# Designing a minibinder for the methyltransferase RsmD

A phenylalanine on a strand near the C-terminus is the most distinctive residue of this site on RsmD, the bacterial 16S rRNA (guanine(966)-N(2))-methyltransferase. The binder is a helical protein of 69 residues. Every structure and effect described here comes from a predictive model, and no binding has been measured.

Target sequence: MRITSGQYRGRVLEGPKSDKVRPTSDKVRQAIFNILNHGAKPLDGASVLDLFCGTGGLGIEALSNGASAVHFVDMDTSLIRKNIDKLGIGDEAQVTRKDVLKFHTPKTYDFIFMDPPYHMELAHKTLEHLQSLGVMKPDSLLIVETEKEAKLPPSFKIIQEKIYGDIKVSFLEQDQ

Starting binder: MTELERIVAKMSKEQLLALYDRVRDRLIQLYKRRREVAGKDPVAYRRLTEEVRETWSIITAIVEAMEAQ

Structure prediction before any mutation:
Amino acid sequence: MRITSGQYRGRVLEGPKSDKVRPTSDKVRQAIFNILNHGAKPLDGASVLDLFCGTGGLGIEALSNGASAVHFVDMDTSLIRKNIDKLGIGDEAQVTRKDVLKFHTPKTYDFIFMDPPYHMELAHKTLEHLQSLGVMKPDSLLIVETEKEAKLPPSFKIIQEKIYGDIKVSFLEQDQ
Amino acid sequence: MTELERIVAKMSKEQLLALYDRVRDRLIQLYKRRREVAGKDPVAYRRLTEEVRETWSIITAIVEAMEAQ
């Protein structure tokens, strides 16, 4: 797993076996950030939340493209802690070992990444939890990776959707 | 393939970059206008959100066309 853009481009992340999920691969992550970097909302100086962070690939890519801080949340934080140390980004990273469905914070974030284990129940439950948390500003962008068939709660406005093989990436704003 | 995708697929790199600059500037202004009406004019807010969605679609098409070159 490799950072695809920005100041850490080419750096290799510690990761588990790549076959547990279709690779949300360097290619898919590159495509996401190519869209984000060409959008109106700058990553530079942004605050980021990375839910189900795993290796931290999404959040670390955001830091590489100028995000000022990333909050990583996962039940297992061993990989993200190794990668933070490997890259020397401890000052920009906050790590919380917690079930995402039980996570609470008073903070809001400019970008929120969410790559839950593939089953529709968890993605849907997490989106409902996020809405009740108040972690999104009106212009905050939530990026969700799901299976193609996943249906998202109507409480979120879909700004853009892209299909990459069997994966759907949805760009969401909170409905006013 | 949408009509938009067909149109941008035929454009040169120079044409794509010029179009991108205009469309990005529009998207920035749409978000600014939407923030100005937030909590004040729900009809305008919804209309501007629709324009934001449409403009994102154009940016995505441009970015994908540039990657294909």
């Amino acid at each position: 797993m490799r950072i695809t853009s920005g100041q850490y481009r080419g750096r290799v992340l510690e990761g588990p076996k790549s076959d547990k999920v279709r690779p949300t691969s360097d290619k898919v992550r590159q495509a996401i950030f190519n869209i984000l970097n060409h959008g109106a909302k700058p990553l530079d100086g942004a605050s980021v939340l990375d839910l189900f962070c795993g290796t931290g690939g999404l959040g670390i890519e955001a830091l590489s493209n100028g995000a000022s801080a990333v909050h990583f949340v996962d039940m297992d934080t061993s990989l993200i802690r190794k990668n933070i140390d490997k890259l020397g980004i401890g000052d920009e990273a906050q790590v919380t070992r917690k079930d995402v469905l039980k996570f609470h914070t008073p903070k809001t974030y400019d970008f929120i990444f969410m790559d839950p284990p593939y089953h529709m129940e968890l993605a849907h439950k997490t989106l409902e939890h996020l809405q009740s948390l108040g972690v999104m500003k009106p212009d905050s962008l939530l990026i969700v990776e799901t299976e193609k068939e996943a249906k998202l709660p109507p409480s979120f406005k879909i700004i853009q959707e892209k299909i990459y093989g069997d994966i759907k990436v949805s760009f969401l704003e909170q409905d006013q | 393939m949408t009509e938009l995708e067909r149109i941008v697929a035929k454009m040169s790199k120079e044409q794509l970059l010029a179009l991108y600059d205009r469309v990005r500037d529009r998207l920035i202004q749409l978000y600014k206008r939407r923030r100005e009406v937030a909590g004040k004019d729900p009809v305008a807010y919804r209309r501007l959100t629709e324009e934001v969605r449409e403009t994102w679609s154009i940016i995505t098409a441009i970015v994908e066309a540039m990657e294909a070159q």

That phenylalanine is target Phe171. All substitutions are in the binder, and each variant is built on and compared with the working design, the best one up to that point.

## Helix 3 and the target's strands

The first variant carries p.Trp56Phe in helix 3. The starting design cannot be placed reliably on the target, so Trp56 has no known contacts. Given this substitution, the variant is expected to far surpass the start in binding, and it becomes the working design. Phe56 packs against target Ile35, Leu141, Ile159, Gln160 and Phe171. This mostly hydrophobic patch probably accommodates a phenyl ring better than a bulkier indole.

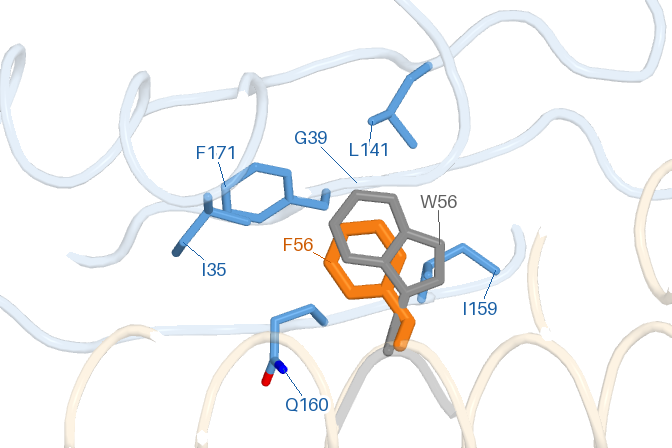
p.Trp56Phe among target Ile35, Leu141, Ile159 and Phe171, with the old side chain gray, the new one orange and target residues blue. Throughout, dashed lines are the polar contacts of just the one model drawn; the discussion ignores those that don't recur across predictions.

## Helix 2 and its supporting positions

The next variant pairs p.Leu27Ile in helix 2 with p.Glu64Gln in helix 3. Leu27 rests on target Ala40, and Glu64 forms a salt bridge with target Lys162. With both substitutions, the binder's predicted hold loosens sharply, and its position becomes uncertain. Glutamine lacks the charge for the bridge and isoleucine branches closer to the backbone, so either could be responsible.

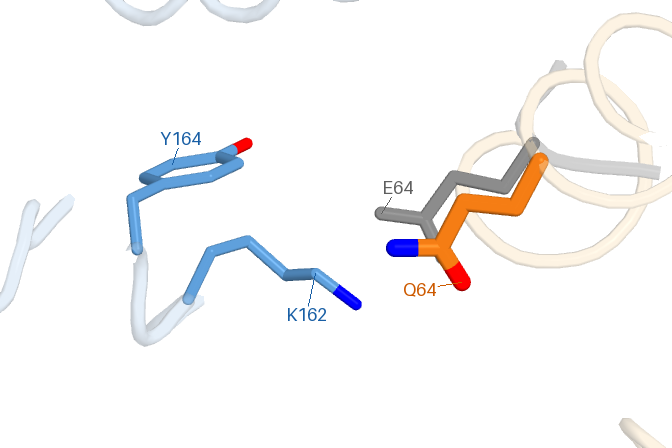
p.Glu64Gln near target Lys162 and Tyr164, overlaid on the earlier pose.

The substitutions p.Val8Leu in helix 1 and p.Arg33Glu in helix 2 replace residues with no steady target contact. In this model, they appear to leave the binder worse at binding. Neither new residue settles against the target, so the contacts do not explain the decline.

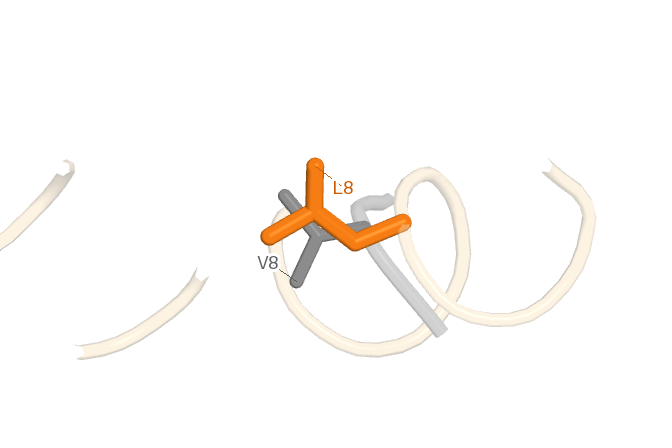
p.Val8Leu, with no target residue close enough to draw.

Another variant combines p.Tyr31Lys in helix 2 with p.Phe56Glu. Tyr31 lies against target Ala40 and Asp139 and hydrogen-bonds to target Glu173, while Phe56 occupies the hydrophobic patch. Carrying both, the binder is predicted to be much weaker than the working design. No reliable pose emerges. Burying a carboxylate in the patch is likely costly, though the loss of the tyrosine may matter too.

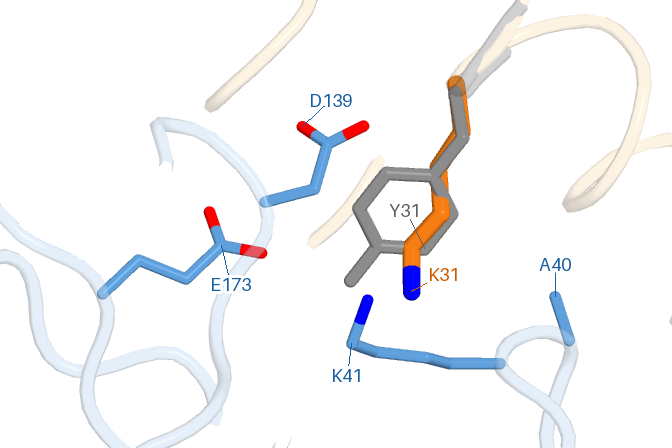
p.Tyr31Lys near target Ala40, Asp139 and Glu173, overlaid on the earlier pose.

In helix 3, p.Tyr45Thr shortens a residue that packs against target Gln176. Under this substitution, the modelled interface becomes much weaker. Thr45 only grazes Gln176, and binder Tyr31 loses its contacts with target Asp139 and Glu173. Tyrosine at 45 may therefore help seat the neighbouring helix.

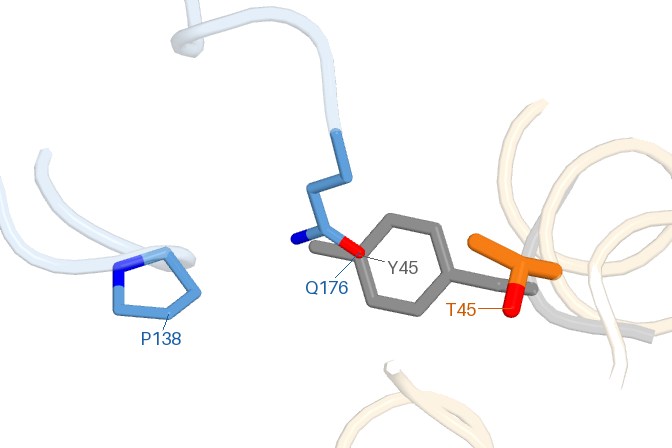
p.Tyr45Thr near target Pro138 and Gln176.

In helix 2, p.Arg24Glu reverses the charge of a residue that just brushes target His38 and Gly39. For binding, it is predicted to be highly detrimental, leaving no dependable pose. Such light contacts hardly explain so large an effect, although glutamate may be a poor partner for nearby backbone carbonyls.

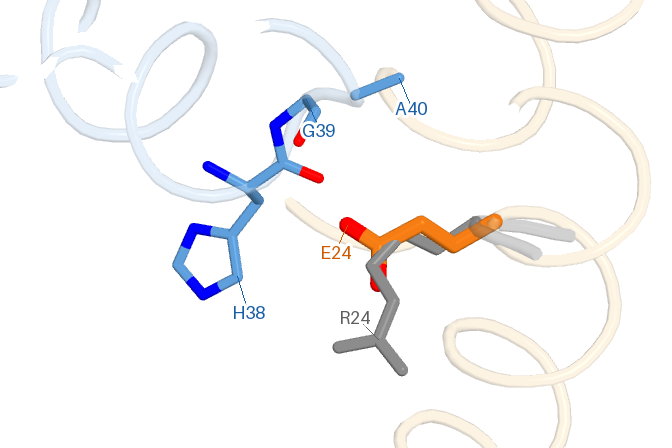
p.Arg24Glu near target His38, Gly39 and Ala40, overlaid on the earlier pose.

The pair p.Ile28Met and p.Glu64Lys alters a helix 2 residue resting on target Ala40 and the partner of target Lys162. Given these substitutions, the variant is expected to fall far short of the working design in binding. The model cannot settle on a placement. Repulsion between the lysines is plausible, but methionine's share is unknown.

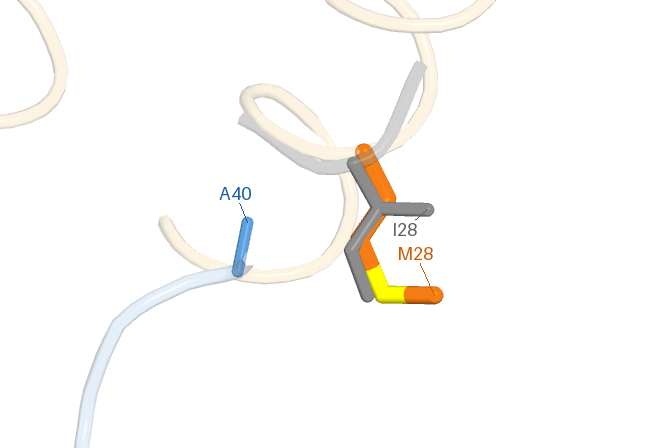
p.Ile28Met beside target Ala40, overlaid on the earlier pose.

## The strand edge and the Ala40 loop

In helix 3, p.Val52Leu accompanies p.Arg53Met. Val52 skims target Ile159, while Arg53 lies along target Lys157, Ile158 and Ile159 and hydrogen-bonds to the Ile158 backbone. With this pair, the computed hold on the target loosens. Leu52 packs on Ile159 and Met53 on Lys157 and Ile159, but the hydrogen bond is gone. Binder Tyr31 also loses target Asp139 and Glu173, and binder Phe56 loses target Leu141, suggesting that one or both substitutions shift the binder.

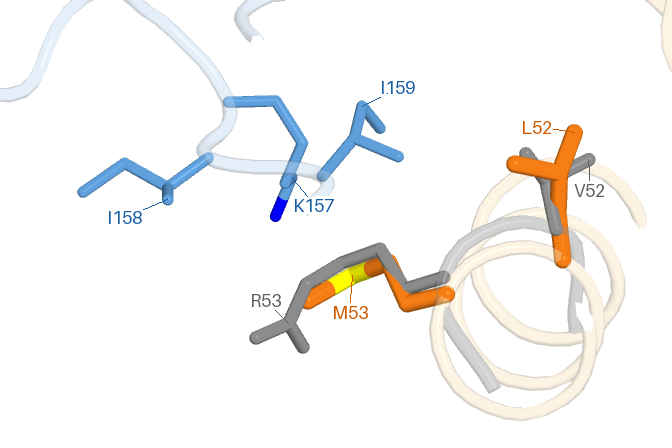
p.Val52Leu and p.Arg53Met beside target Lys157, Ile158 and Ile159.

On its own, p.Ile28Val trims the helix 2 side chain that rests on target Ala40. In this model, the binder appears about as good at binding as before, and the working design keeps isoleucine. Val28 still packs on Ala40, so the extra carbon seems dispensable.

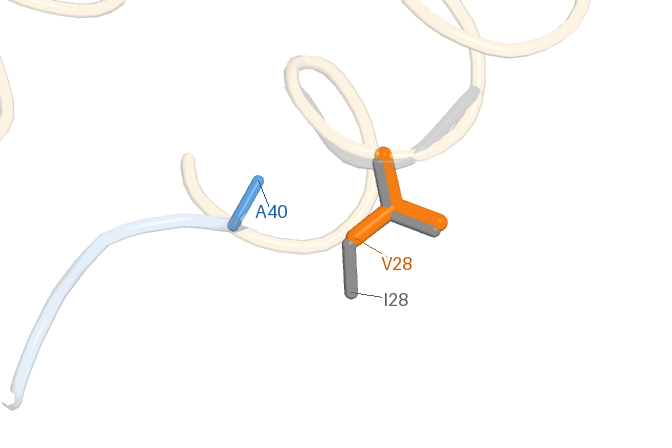
p.Ile28Val beside target Ala40.

The next variant joins p.Arg53Ser, at the residue lining target Lys157 to Ile159, with p.Phe56Ile, at the ring beside target Phe171. Carrying these, the binder is predicted to bind far more weakly than the working design. Its pose is unresolved. Both side chains shrink, and hydrophobicity alone may not be enough at 56, but the effects cannot be separated.

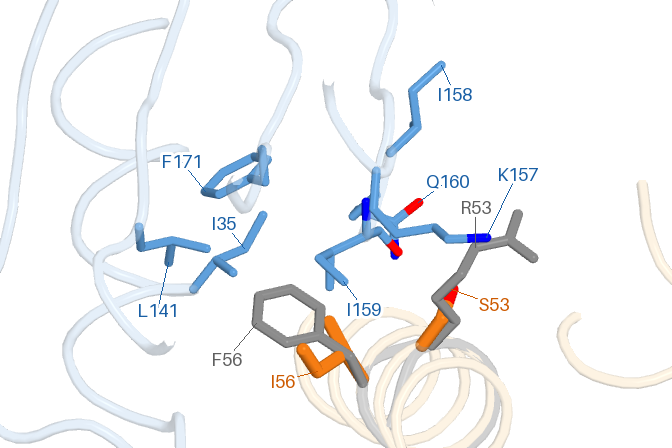
p.Arg53Ser and p.Phe56Ile near target Ile158, Ile159 and Phe171, overlaid on the earlier pose.

Further along helix 3, p.Ser57Arg enlarges a residue in faint contact with target Gln160. Under this substitution, the predicted interface becomes weaker. Arg57 merely brushes target Ile159 and Gln160, and binder Ile59 comes away from target His38. The long side chain may nudge the helix while adding little itself.

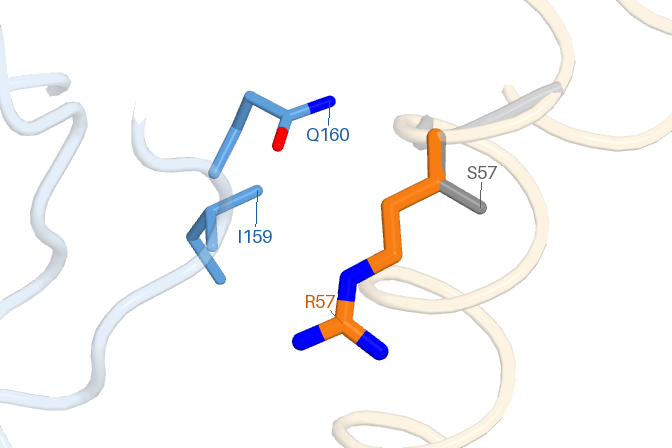
p.Ser57Arg near target Ile159 and Gln160.

Also in helix 3, p.Glu50Tyr is combined with p.Thr60Glu. Glu50 forms a salt bridge with target Lys157, while Thr60 packs against target Ile35, Gln160 and Lys162 and hydrogen-bonds to Gln160. For binding, the combination is computed to be severely detrimental, and no clear pose remains. Losing the bridge could hurt, as could pressing a charge against Ile35.

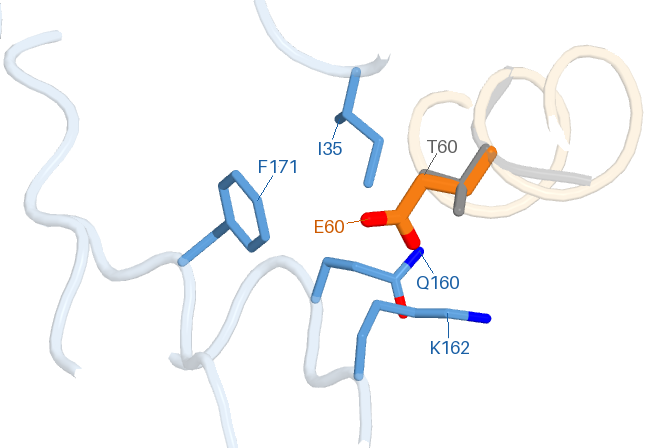
p.Thr60Glu near target Ile35, Gln160 and Lys162, overlaid on the earlier pose.

## The acidic patch and the target's tail

The substitutions p.Arg34Lys and p.Arg35His change adjacent helix 2 residues. Arg34 forms salt bridges with target Asp139 and Glu173, and Arg35 both packs against and bridges to Asp139. Given this pair, the variant is expected to fall well below the working design in binding, with no trustworthy pose. Lysine offers fewer hydrogen bonds than arginine, and histidine is shorter and mostly neutral, so the carboxylates are probably less well matched.

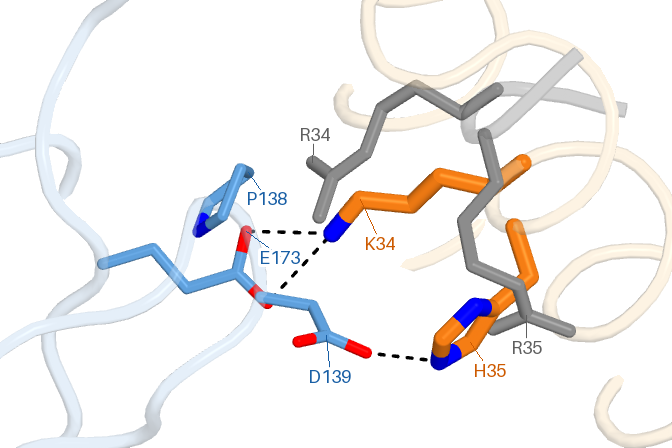
p.Arg34Lys and p.Arg35His near target Pro138, Asp139 and Glu173.

The same arginines, partners of target Asp139 and Glu173, are next replaced through p.Arg34Leu and p.Arg35Phe. With these, the modelled hold loosens greatly, and the placement is again uncertain. Nonpolar side chains cannot form salt bridges. The patch seems to favor arginine, though neither position is tested alone.

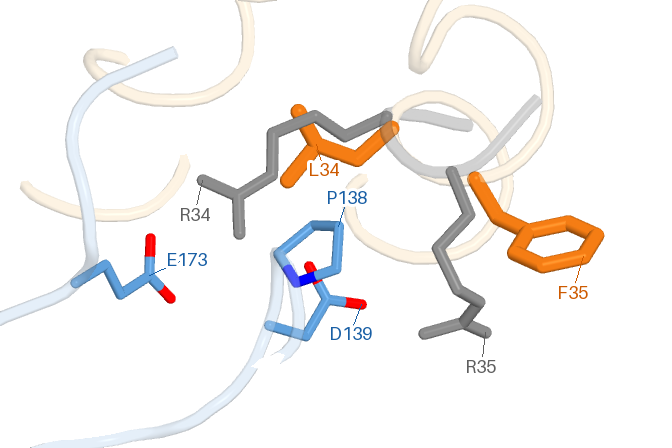
p.Arg34Leu and p.Arg35Phe near target Asp139 and Glu173, overlaid on the earlier pose.

The substitution p.Tyr45Phe removes only the hydroxyl from the residue lying against target Gln176. In this model, it appears to leave the binder far worse at binding. Phe45 has no steady target contact, and binder Tyr31 again loses target Asp139 and Glu173, while binder Glu5 gains a salt bridge to target Lys162. The binder apparently shifts, implying that the ring alone is insufficient.

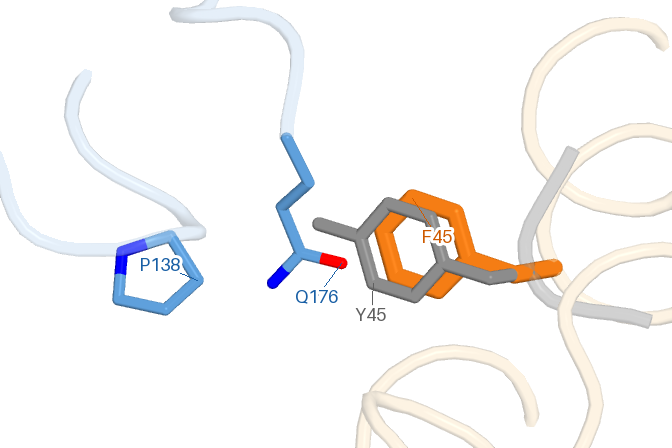
p.Tyr45Phe near target Pro138 and Gln176.

## The rim loops and the strand face

One variant combines p.Ala38His, in the loop after helix 2, with p.Ile59Leu in helix 3. Ala38 has no steady contact, and Ile59 packs against target His38. Carrying both, the binder is predicted to be stronger, and it becomes the working design. Binder His38 reaches target Pro138, and Leu59 settles on target Gly39, although binder Tyr31 loses its hydrogen bond to target Glu173. Better packing at the rim may explain the gain, which cannot be assigned to either substitution.

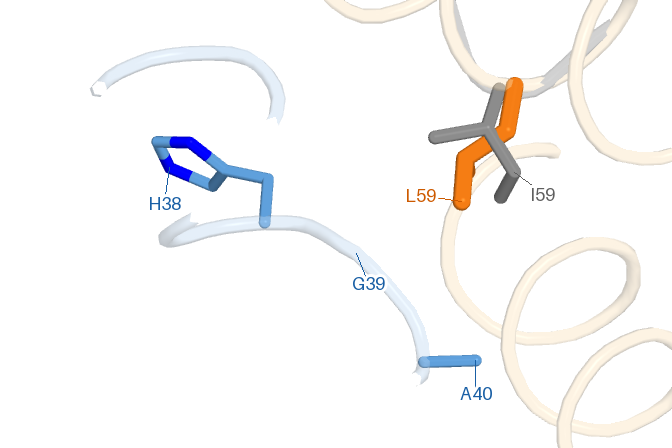
p.Ile59Leu near target His38, Gly39 and Ala40.

The substitution p.Arg53Trp replaces a residue that now packs against target Ile158 and Ile159. Under it, the predicted interface becomes stronger, and the substitution is kept. Trp53 covers target Lys157, Ile159 and Asp175 and hydrogen-bonds to target Glu173. Binder Tyr31 gains target Lys41, while binder Tyr45 leaves target Gln176 and binder Phe56 leaves target Ile35. Indole probably suits this spot because it offers a broad face together with a hydrogen-bond donor, which methionine lacks.

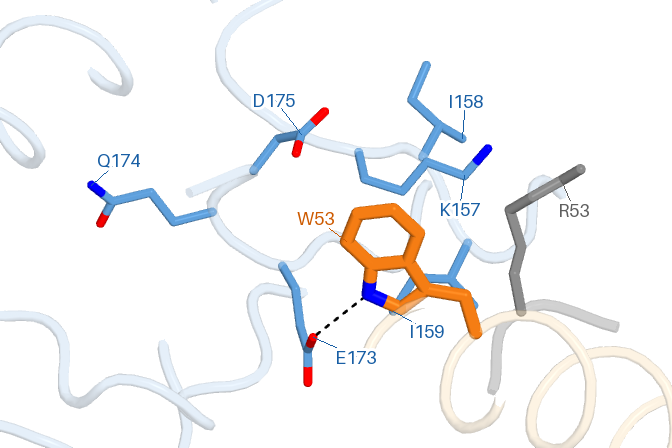
p.Arg53Trp near target Lys157, Ile159, Glu173 and Asp175.

## The whole interface

The best design overall carries p.Ala38His, p.Arg53Trp, p.Trp56Phe and p.Ile59Leu. It has a confidently modelled interface and is predicted to bind far better than the start.

Final binder: MTELERIVAKMSKEQLLALYDRVRDRLIQLYKRRREVHGKDPVAYRRLTEEVWETFSILTAIVEAMEAQ

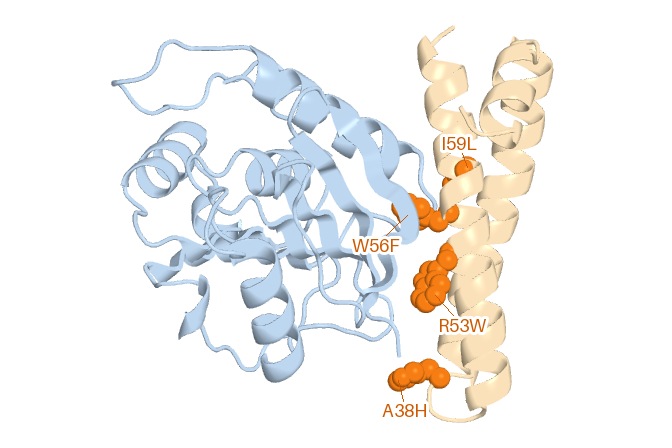
The final complex, with the target pale blue, the binder pale orange and side chains that differ from the start as orange spheres.

The predictions favor a hydrophobic centre, with binder Phe56 against target Leu141, Ile159 and Phe171, and binder Trp53 covering the strand and bonding to target Glu173. Nearby, compact polar residues seem to fit: binder Ser57 hydrogen-bonds to target Gln160, and binder Thr60 packs on target Ile35 and Gln160.

Around target Ala40, the favored design places Leu27, Tyr31 and isoleucine at 28, where valine also serves. Binder Tyr20 and Arg24 donate hydrogen bonds to the backbone of target His38 and Gly39, while binder His38, Leu59 and Val63 pack along the rim. Complementary charges complete the interface, with binder Arg34, Arg35, Arg46 and Glu64 meeting target Glu173, Asp139, Asp175 and Lys162, respectively.

The predictions argue against tryptophan at binder position 56, glutamate at 24 and arginine at 57. They also disfavor threonine or phenylalanine in place of Tyr45, even though its contact with target Gln176 does not persist. Less certainly, since the evidence comes from paired substitutions, they discourage acidic residues at 56 or 60, replacing the arginines at 34 and 35, and removing the negative charge at 64.